A phenylalanine on a loop, flanked by hydrophobic and charged side chains, marks the binding site on this target, a DUF1830 domain-containing protein from Cyanophyceae.

Target sequence: MNSLSSQASPKNLCCYVNSTRHIQIARIIDVPNWYFERVVFPGERLMFEAPLEAHLEIHTGSMASAILMDTIPCERLRVRSSVSAASL

The binder, a nanobody, starts as: EVQLVESGGGLVQPGRSLTLSCAASGFTVSTYLMGWYRQAPGKQRELVAAIYEGRIDYADSVKGRFTISRDNAKNSIYLQMNSLRPEDTALYYCARWSFGRGEPVYIYWGQGTQVTVSS

Predicted structure:
């Protein structure tokens, strides 16, 4: 495929809250040519932009290696912008 | 190569204090999520304390008694353990988290240092 669009994949503002008592690694690895990864402490809020078709993986290290706890579609994490609300 | 060397364990009476040290080599402690874990006989290894940049977290069972700290000049982390209880008896491990694109999240372990709290 040689005619890659100059148009980036649409991204939306997303919010994830670590409501557990465990440190987590949040990462997105299923978007071509794009990688996202953050450490999220208990009670922290993570704000980020991602394509809604992407999936946020949540890992925790309670054992010898991290355990994948959850895989969340970014669509479910979408934040409604106050700018978007004002333009309705 | 990544190495983590723990020291400072020993036999102490309940209510006393110990300081554990972890000397790191092959990487810079300040750029990684670092932690202390412990494993009591017949139990799973559990996180005790973690530090990443300016953020710190503790297991509920040790809050107010244990303090994790980092000394970047010595490339080391520490665990100050106060008001020790028999339930704190365990093998204590220094740990570094590793993660990256396409890689499983992984933890590097030291050899451990024994802490025994008994009358």
């Amino acid at each position: 495929m040689n005619s890659l669009s100059s148009q980036a994949s649409p991204k939306n503002l997303c919010c994830y809250v670590n409501s557990t008592r465990h440190i987590q690694i949040a990462r997105i690895i299923d978007v071509p040519n794009w990688y996202f990864e953050r450490v999220v402490f208990p009670g922290e809020r993570l704000m980020f932009e991602a394509p809604l078709e992407a999936h946020l993986e949540i890992h925790t290290g309670s054992m010898a290696s991290a355990i994948l706890m959850d895989t969340i579609p970014c669509e479910r994490l979408r934040v409604r912008s106050s700018v978007s609300a004002a333009s309705l | 190569e990544v190495q983590l060397v723990e020291s400072g364990g020993g036999l102490v009476q309940p209510g006393r204090s110990l300081t554990l040290s972890c000397a790191a080599s092959g990487f810079t402690v300040s750029t990684y999520l670092m932690g202390w874990y412990r494993q009591a006989p017949g139990k799973q290894r559990e996180l005790v304390a973690a530090i990443y940049e300016g953020r710190i977290d503790y297991a509920d069972s040790v809050k107010g008694r244990f303090t994790i700290s980092r000394d970047n000049a010595k490339n080391s982390i520490y665990l100050q353990m106060n008001s020790l209880r028999p339930e704190d008896t365990a093998l204590y491990y220094c740990a570094r988290w590793s993660f990256g694109r396409g890689e499983p999240v992984y933890i590097y372990w030291g050899q451990g240092t024994q802490v025994t709290v008994s009358s």

All structures and binding effects here come from computation rather than experiment. Each candidate mutates the best binder so far, called the parent sequence. Numbering runs sequentially along each chain.

## Candidate 1

Problem: What does G to R at position 100, in the binder's CDR3 loop, do?

Solution: It is predicted to be neutral, so the parent stays. Glycine's backbone hydrogen bonds to target Y35 and E37 give way to a glancing contact with target R27, at no apparent cost.

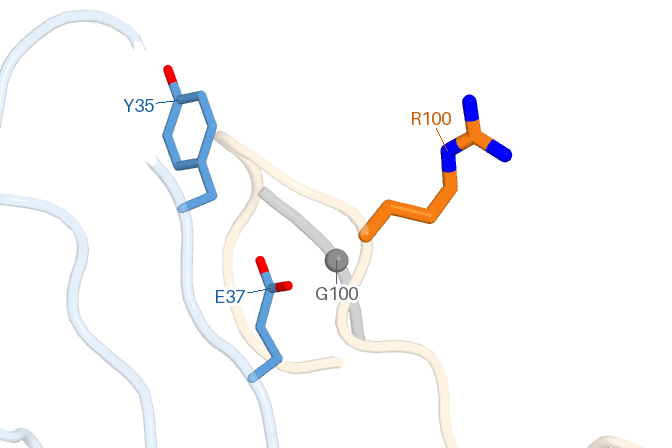
G to R at position 100, with old in gray, new in orange and target Y35 and E37 in blue. Only one of the repeated predictions is pictured each time, with dashes for its possible hydrogen bonds; the text goes by what most predictions agree on, which may be fewer bonds.

## Candidate 2

Problem: Does I to L at position 56, in CDR2, matter?

Solution: Predicted affinity holds steady, and isoleucine remains. Both of these similar hydrophobic residues only graze target F41.

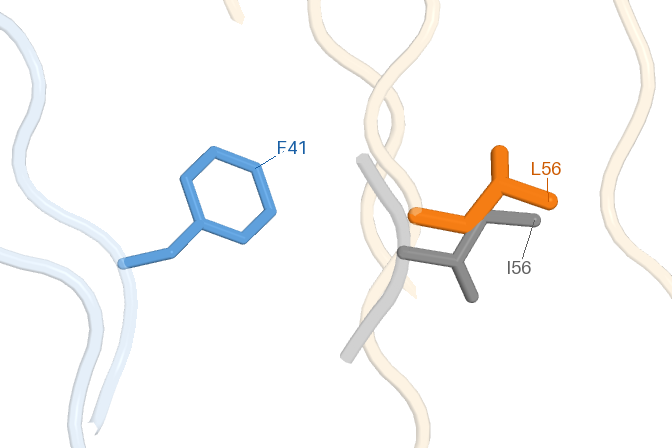
I to L at position 56, beside target F41.

## Candidate 3

Problem: How does R to Y at position 55, in CDR2, fare?

Solution: It gives a poorer predicted binder, with no reliable pose. R55 hydrogen-bonds to the backbone of target V39, lies against F41 and forms a salt bridge with E44. Uncharged tyrosine cannot supply that bridge, which probably contributes.

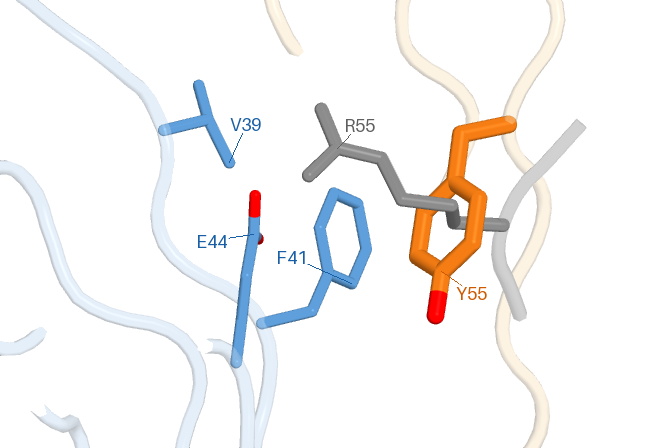
R to Y at position 55, with target V39, F41 and E44.

## Candidate 4

Problem: What follows from V to L at position 105, in CDR3?

Solution: The modelled interface improves greatly, making this the parent sequence. Valine touches target I25, H59 and A66, sharing a backbone hydrogen bond with A66; leucine rests against T60 and A66. In the framework, binder Y37 now reaches target A64, and binder L47 gains packing and a backbone hydrogen bond with target S62. The longer side chain may seat the nanobody better along this target loop.

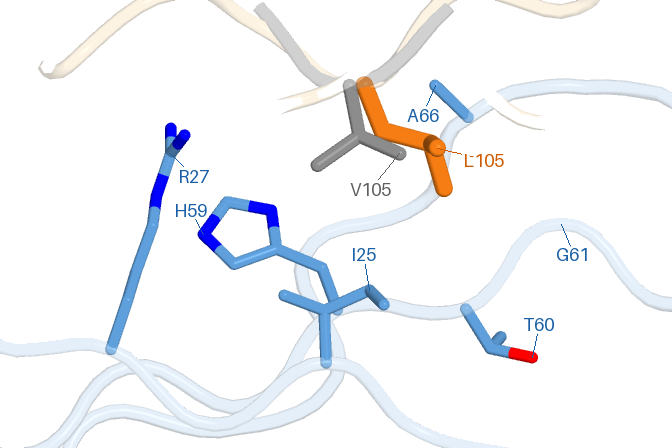
V to L at position 105, among target I25, H59, T60 and A66.

## Candidate 5

Problem: On this new parent, what does G to R at position 100 do?

Solution: Predicted affinity decreases. Arginine skims target R27 and Y35 but loses glycine's backbone hydrogen bond to target E37, while binder R101 loses its bond to target Y35. Glycine's flexibility may matter more in this parent.

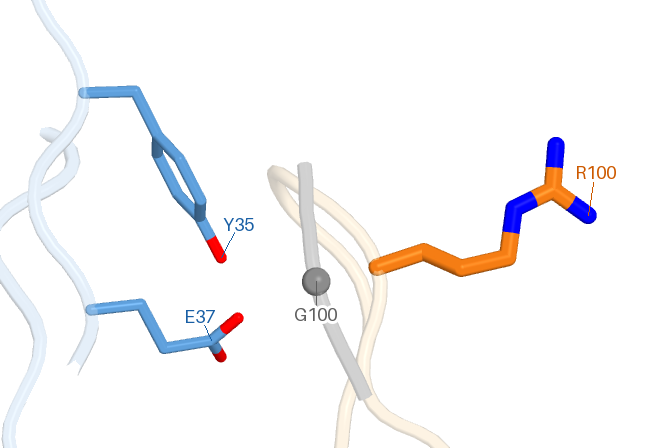
G to R at position 100, near target Y35 and E37.

## Candidate 6

Problem: What about I to T at position 56, in CDR2?

Solution: The modelled interface deteriorates sharply. Either residue only brushes target F41, so local contacts don't explain it. Farther away, binder Y37, L105 and I107 lose packing against target A64, T60 and G61, respectively.

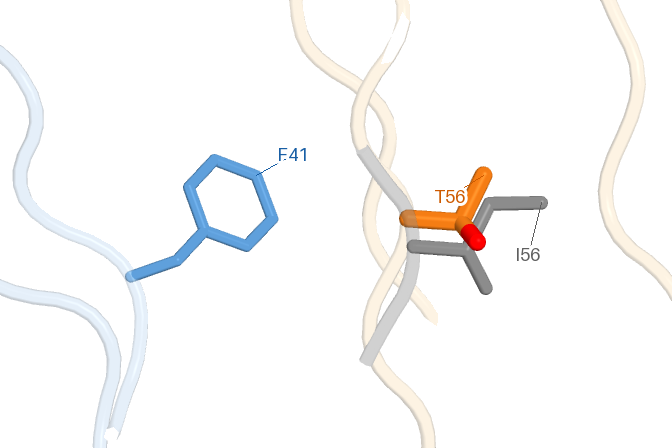
I to T at position 56, beside target F41.

## Candidate 7

Problem: How does CDR2 respond to Y to S at position 52?

Solution: The mutation is predicted to be strongly deleterious. Tyrosine covers target V39 and F41, whereas serine reaches only F41 and is probably too small for this hydrophobic patch. Framework contacts with target S62 and A64 also disappear.

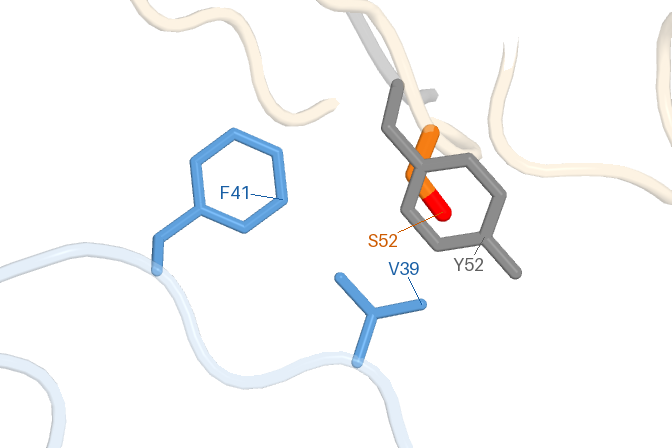
Y to S at position 52, with target V39 and F41.

## Candidate 8

Problem: What if I to T at position 56 joins three CDR3 mutations: S to G at 98, Y to H at 106 and I to L at 107?

Solution: Predicted affinity decreases steeply. Binder residue 107 trades target G61 and A64 for S65, while the other three have little or no target contact. The mutation at 56, damaging alone, may contribute.

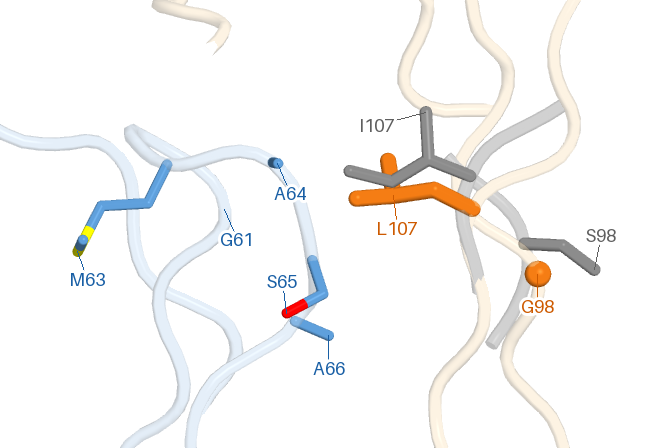
I to L at position 107 and S to G at 98, near target G61, A64 and S65.

## Candidate 9

Problem: What comes of T to I at position 31 in CDR1, with L to P at 105, Y to K at 106 and I to L at 107?

Solution: This is a much poorer predicted binder. Residue 105 swaps target T60 and A66 for I25, R27 and H59, and residue 107 again moves to target S65. Binder K106 grazes target A66, and position 31 makes no lasting contact. No single mutation can be blamed.

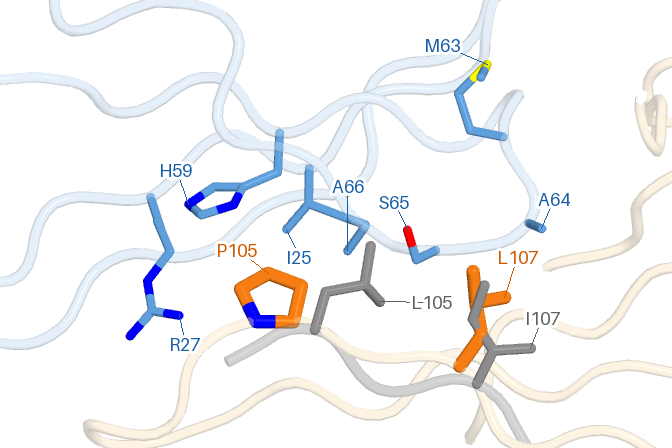
L to P at position 105 and I to L at 107, with target I25, R27, H59 and S65.

## Candidate 10

Problem: How do Y to F at position 52, F to S at 99, R to Y at 101 and G to I at 102 combine?

Solution: The modelled interface deteriorates. Binder F52 still covers target V39 and F41, but S99 loses the ring's packing against target I25, E37 and V39. Positions 101 and 102 lose their backbone hydrogen bonds to target Y35. The CDR3 mutations look the likelier cause, though none is isolated.

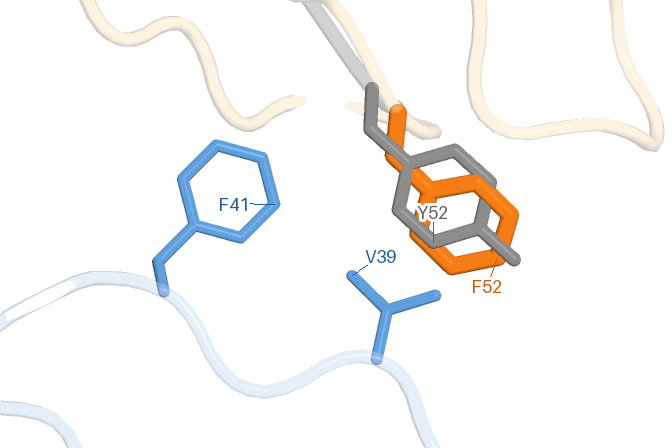
Y to F at position 52, with target V39 and F41.

## Candidate 11

Problem: What is the effect of F to Y at position 99, in CDR3?

Solution: Predicted affinity decreases. Both rings contact target I25, E37 and V39, so the contacts offer no explanation. The added hydroxyl may be costly to bury.

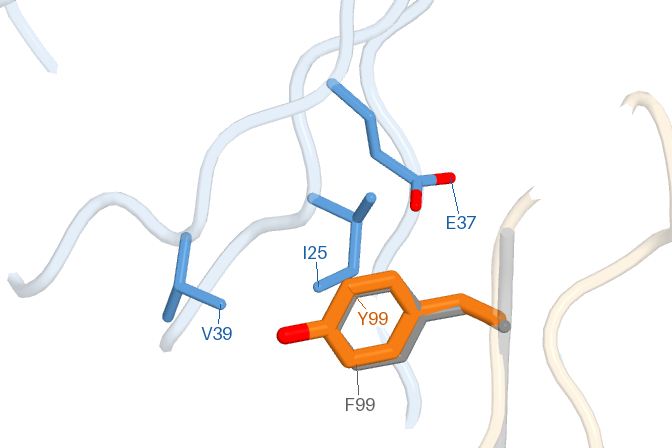
F to Y at position 99, against target I25, E37 and V39.

## Candidate 12

Problem: And F to L at position 99?

Solution: The result is a far poorer predicted binder. Leucine keeps target E37 but loses I25 and V39, suggesting that a hydrophobic side chain here also needs the ring's reach.

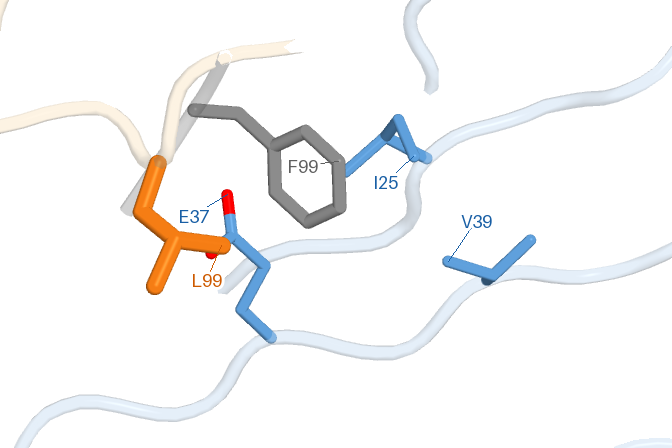
F to L at position 99, with target I25, E37 and V39.

## Candidate 13

Problem: What happens with Y to I at position 52 and D to F at 57 in CDR2, plus W to V at 97 and R to L at 101 in CDR3?

Solution: Together they are predicted to be deleterious, and the pose shifts. Position 57 loses a salt bridge to target R21, and binder I52 only skims target V39 and F41. Valine gives up tryptophan's contacts with target I23, I25, T60 and G61, while binder L101 keeps the backbone bond to target Y35. Any of these losses could contribute.

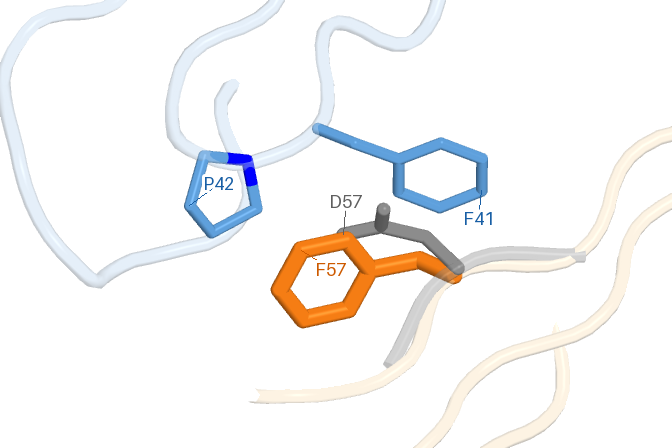
D to F at position 57, near target F41 and P42, with the old binder laid onto the new pose.

## Candidate 14

Problem: How does D to A at position 57 fare alongside L to P at 105, Y to K at 106 and I to L at 107?

Solution: Predicted affinity decreases. Alanine retains target F41 but loses I23, P42 and the R21 salt bridge. Proline again leaves target T60 and A66, and binder L107 holds target G61 without A64. The cost may be shared between both binder loops.

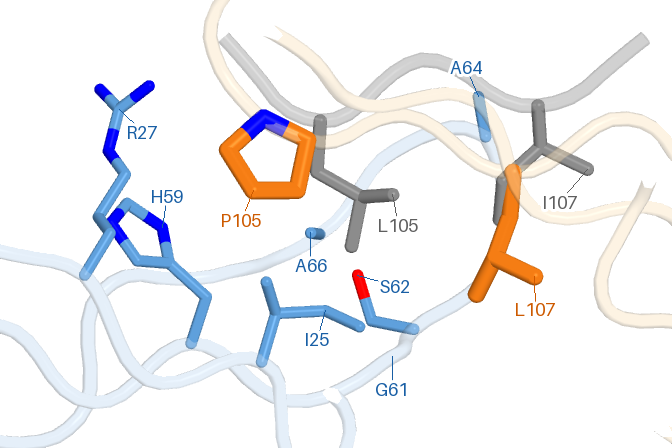
L to P at position 105 and I to L at 107, with target I25, H59, G61 and A66.

## Candidate 15

Problem: What results from G to D at position 54 and I to T at 56 in CDR2, with P to S at 104 and Y to H at 106 in CDR3?

Solution: Predicted affinity increases, and all four mutations enter the parent sequence. None does more than graze the target, so the effect is probably indirect. Binder F99 gains target R27 and H59 while losing V39, and binder L105 gains target H59, although two backbone hydrogen bonds vanish. No mutation earns individual credit, and threonine at 56, damaging alone, appears to depend on context.

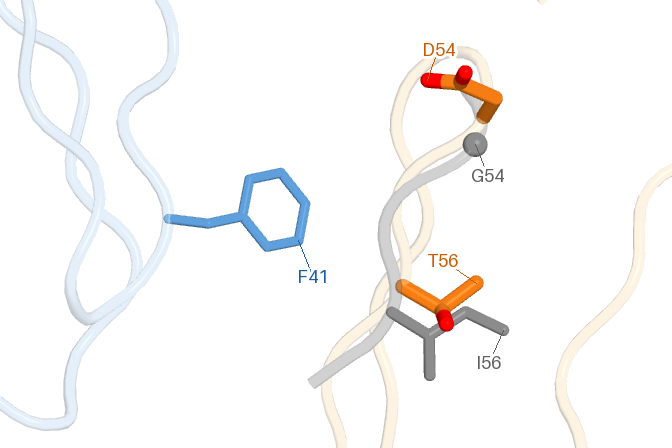
I to T at position 56 and G to D at 54, with target F41.

## Candidate 16

Problem: What do L to T at position 33, R to I at 55, Y to Q at 58 and H to Y at 106 do across the three CDRs?

Solution: The modelled interface deteriorates severely, leaving no dependable pose. In the parent, binder L33 touches target I23 and binder R55 pairs with target E44, while the other two make marginal contact. Losing R55 is a plausible cause, given candidate 3.

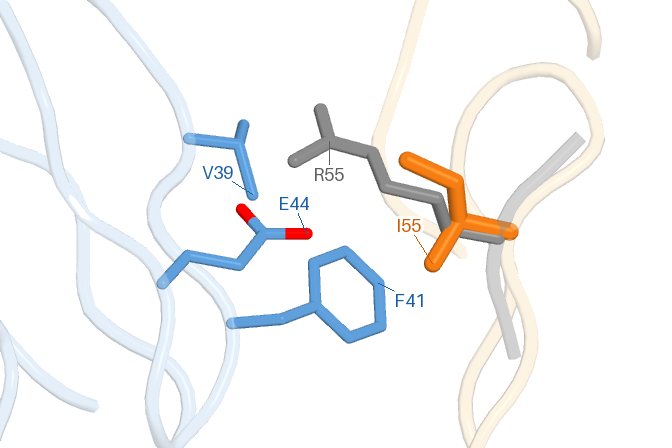
R to I at position 55, laid onto the parent's pose, with target V39, F41 and E44.

## Candidate 17

Problem: What does I to L at position 107, in CDR3, do alone?

Solution: It is predicted to be neutral, and the parent stays. Leucine keeps target A64 and S65 but drops G61, a contact that seems dispensable here.

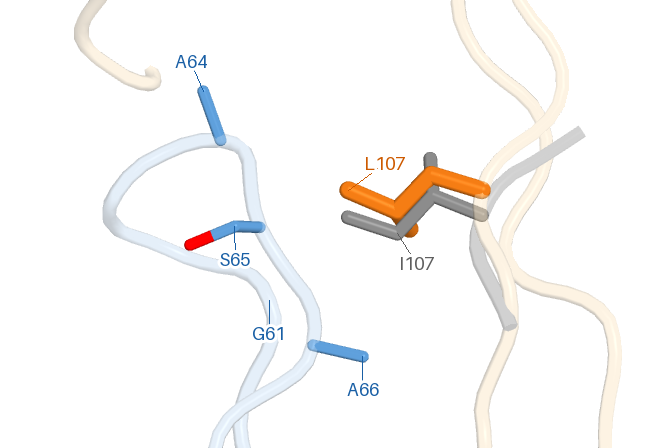
I to L at position 107, along target G61, A64, S65 and A66.

## What this target wants

The best design is candidate 15, a far better predicted binder than the start. It carries V to L at position 105, G to D at 54, I to T at 56, P to S at 104 and Y to H at 106.

Final sequence: EVQLVESGGGLVQPGRSLTLSCAASGFTVSTYLMGWYRQAPGKQRELVAAIYEDRTDYADSVKGRFTISRDNAKNSIYLQMNSLRPEDTALYYCARWSFGRGESLHIYWGQGTQVTVSS

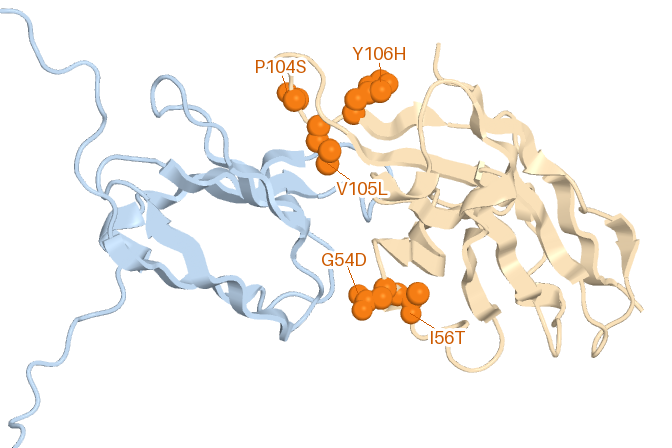
The final complex, with the target pale blue, the binder pale orange and mutated side chains as orange spheres.

In CDR2, the predictions favor an aromatic ring at 52 over target V39 and F41, and arginine at 55 to pair with target E44. In CDR3, they favor phenylalanine at 99 against target I25, glycine at 100, and leucine at 105 against target T60 and A66. Position 107 accepts isoleucine or leucine. Binder D57 and W97 make broad contacts, though neither is tested alone, and framework Y37, R45, L47 and W109 line the target loop from G61 to A64.

The predictions argue against shrinking the rings at 52 and 99, adding a hydroxyl at 99, removing the charge at 55, or introducing threonine at 56 on its own.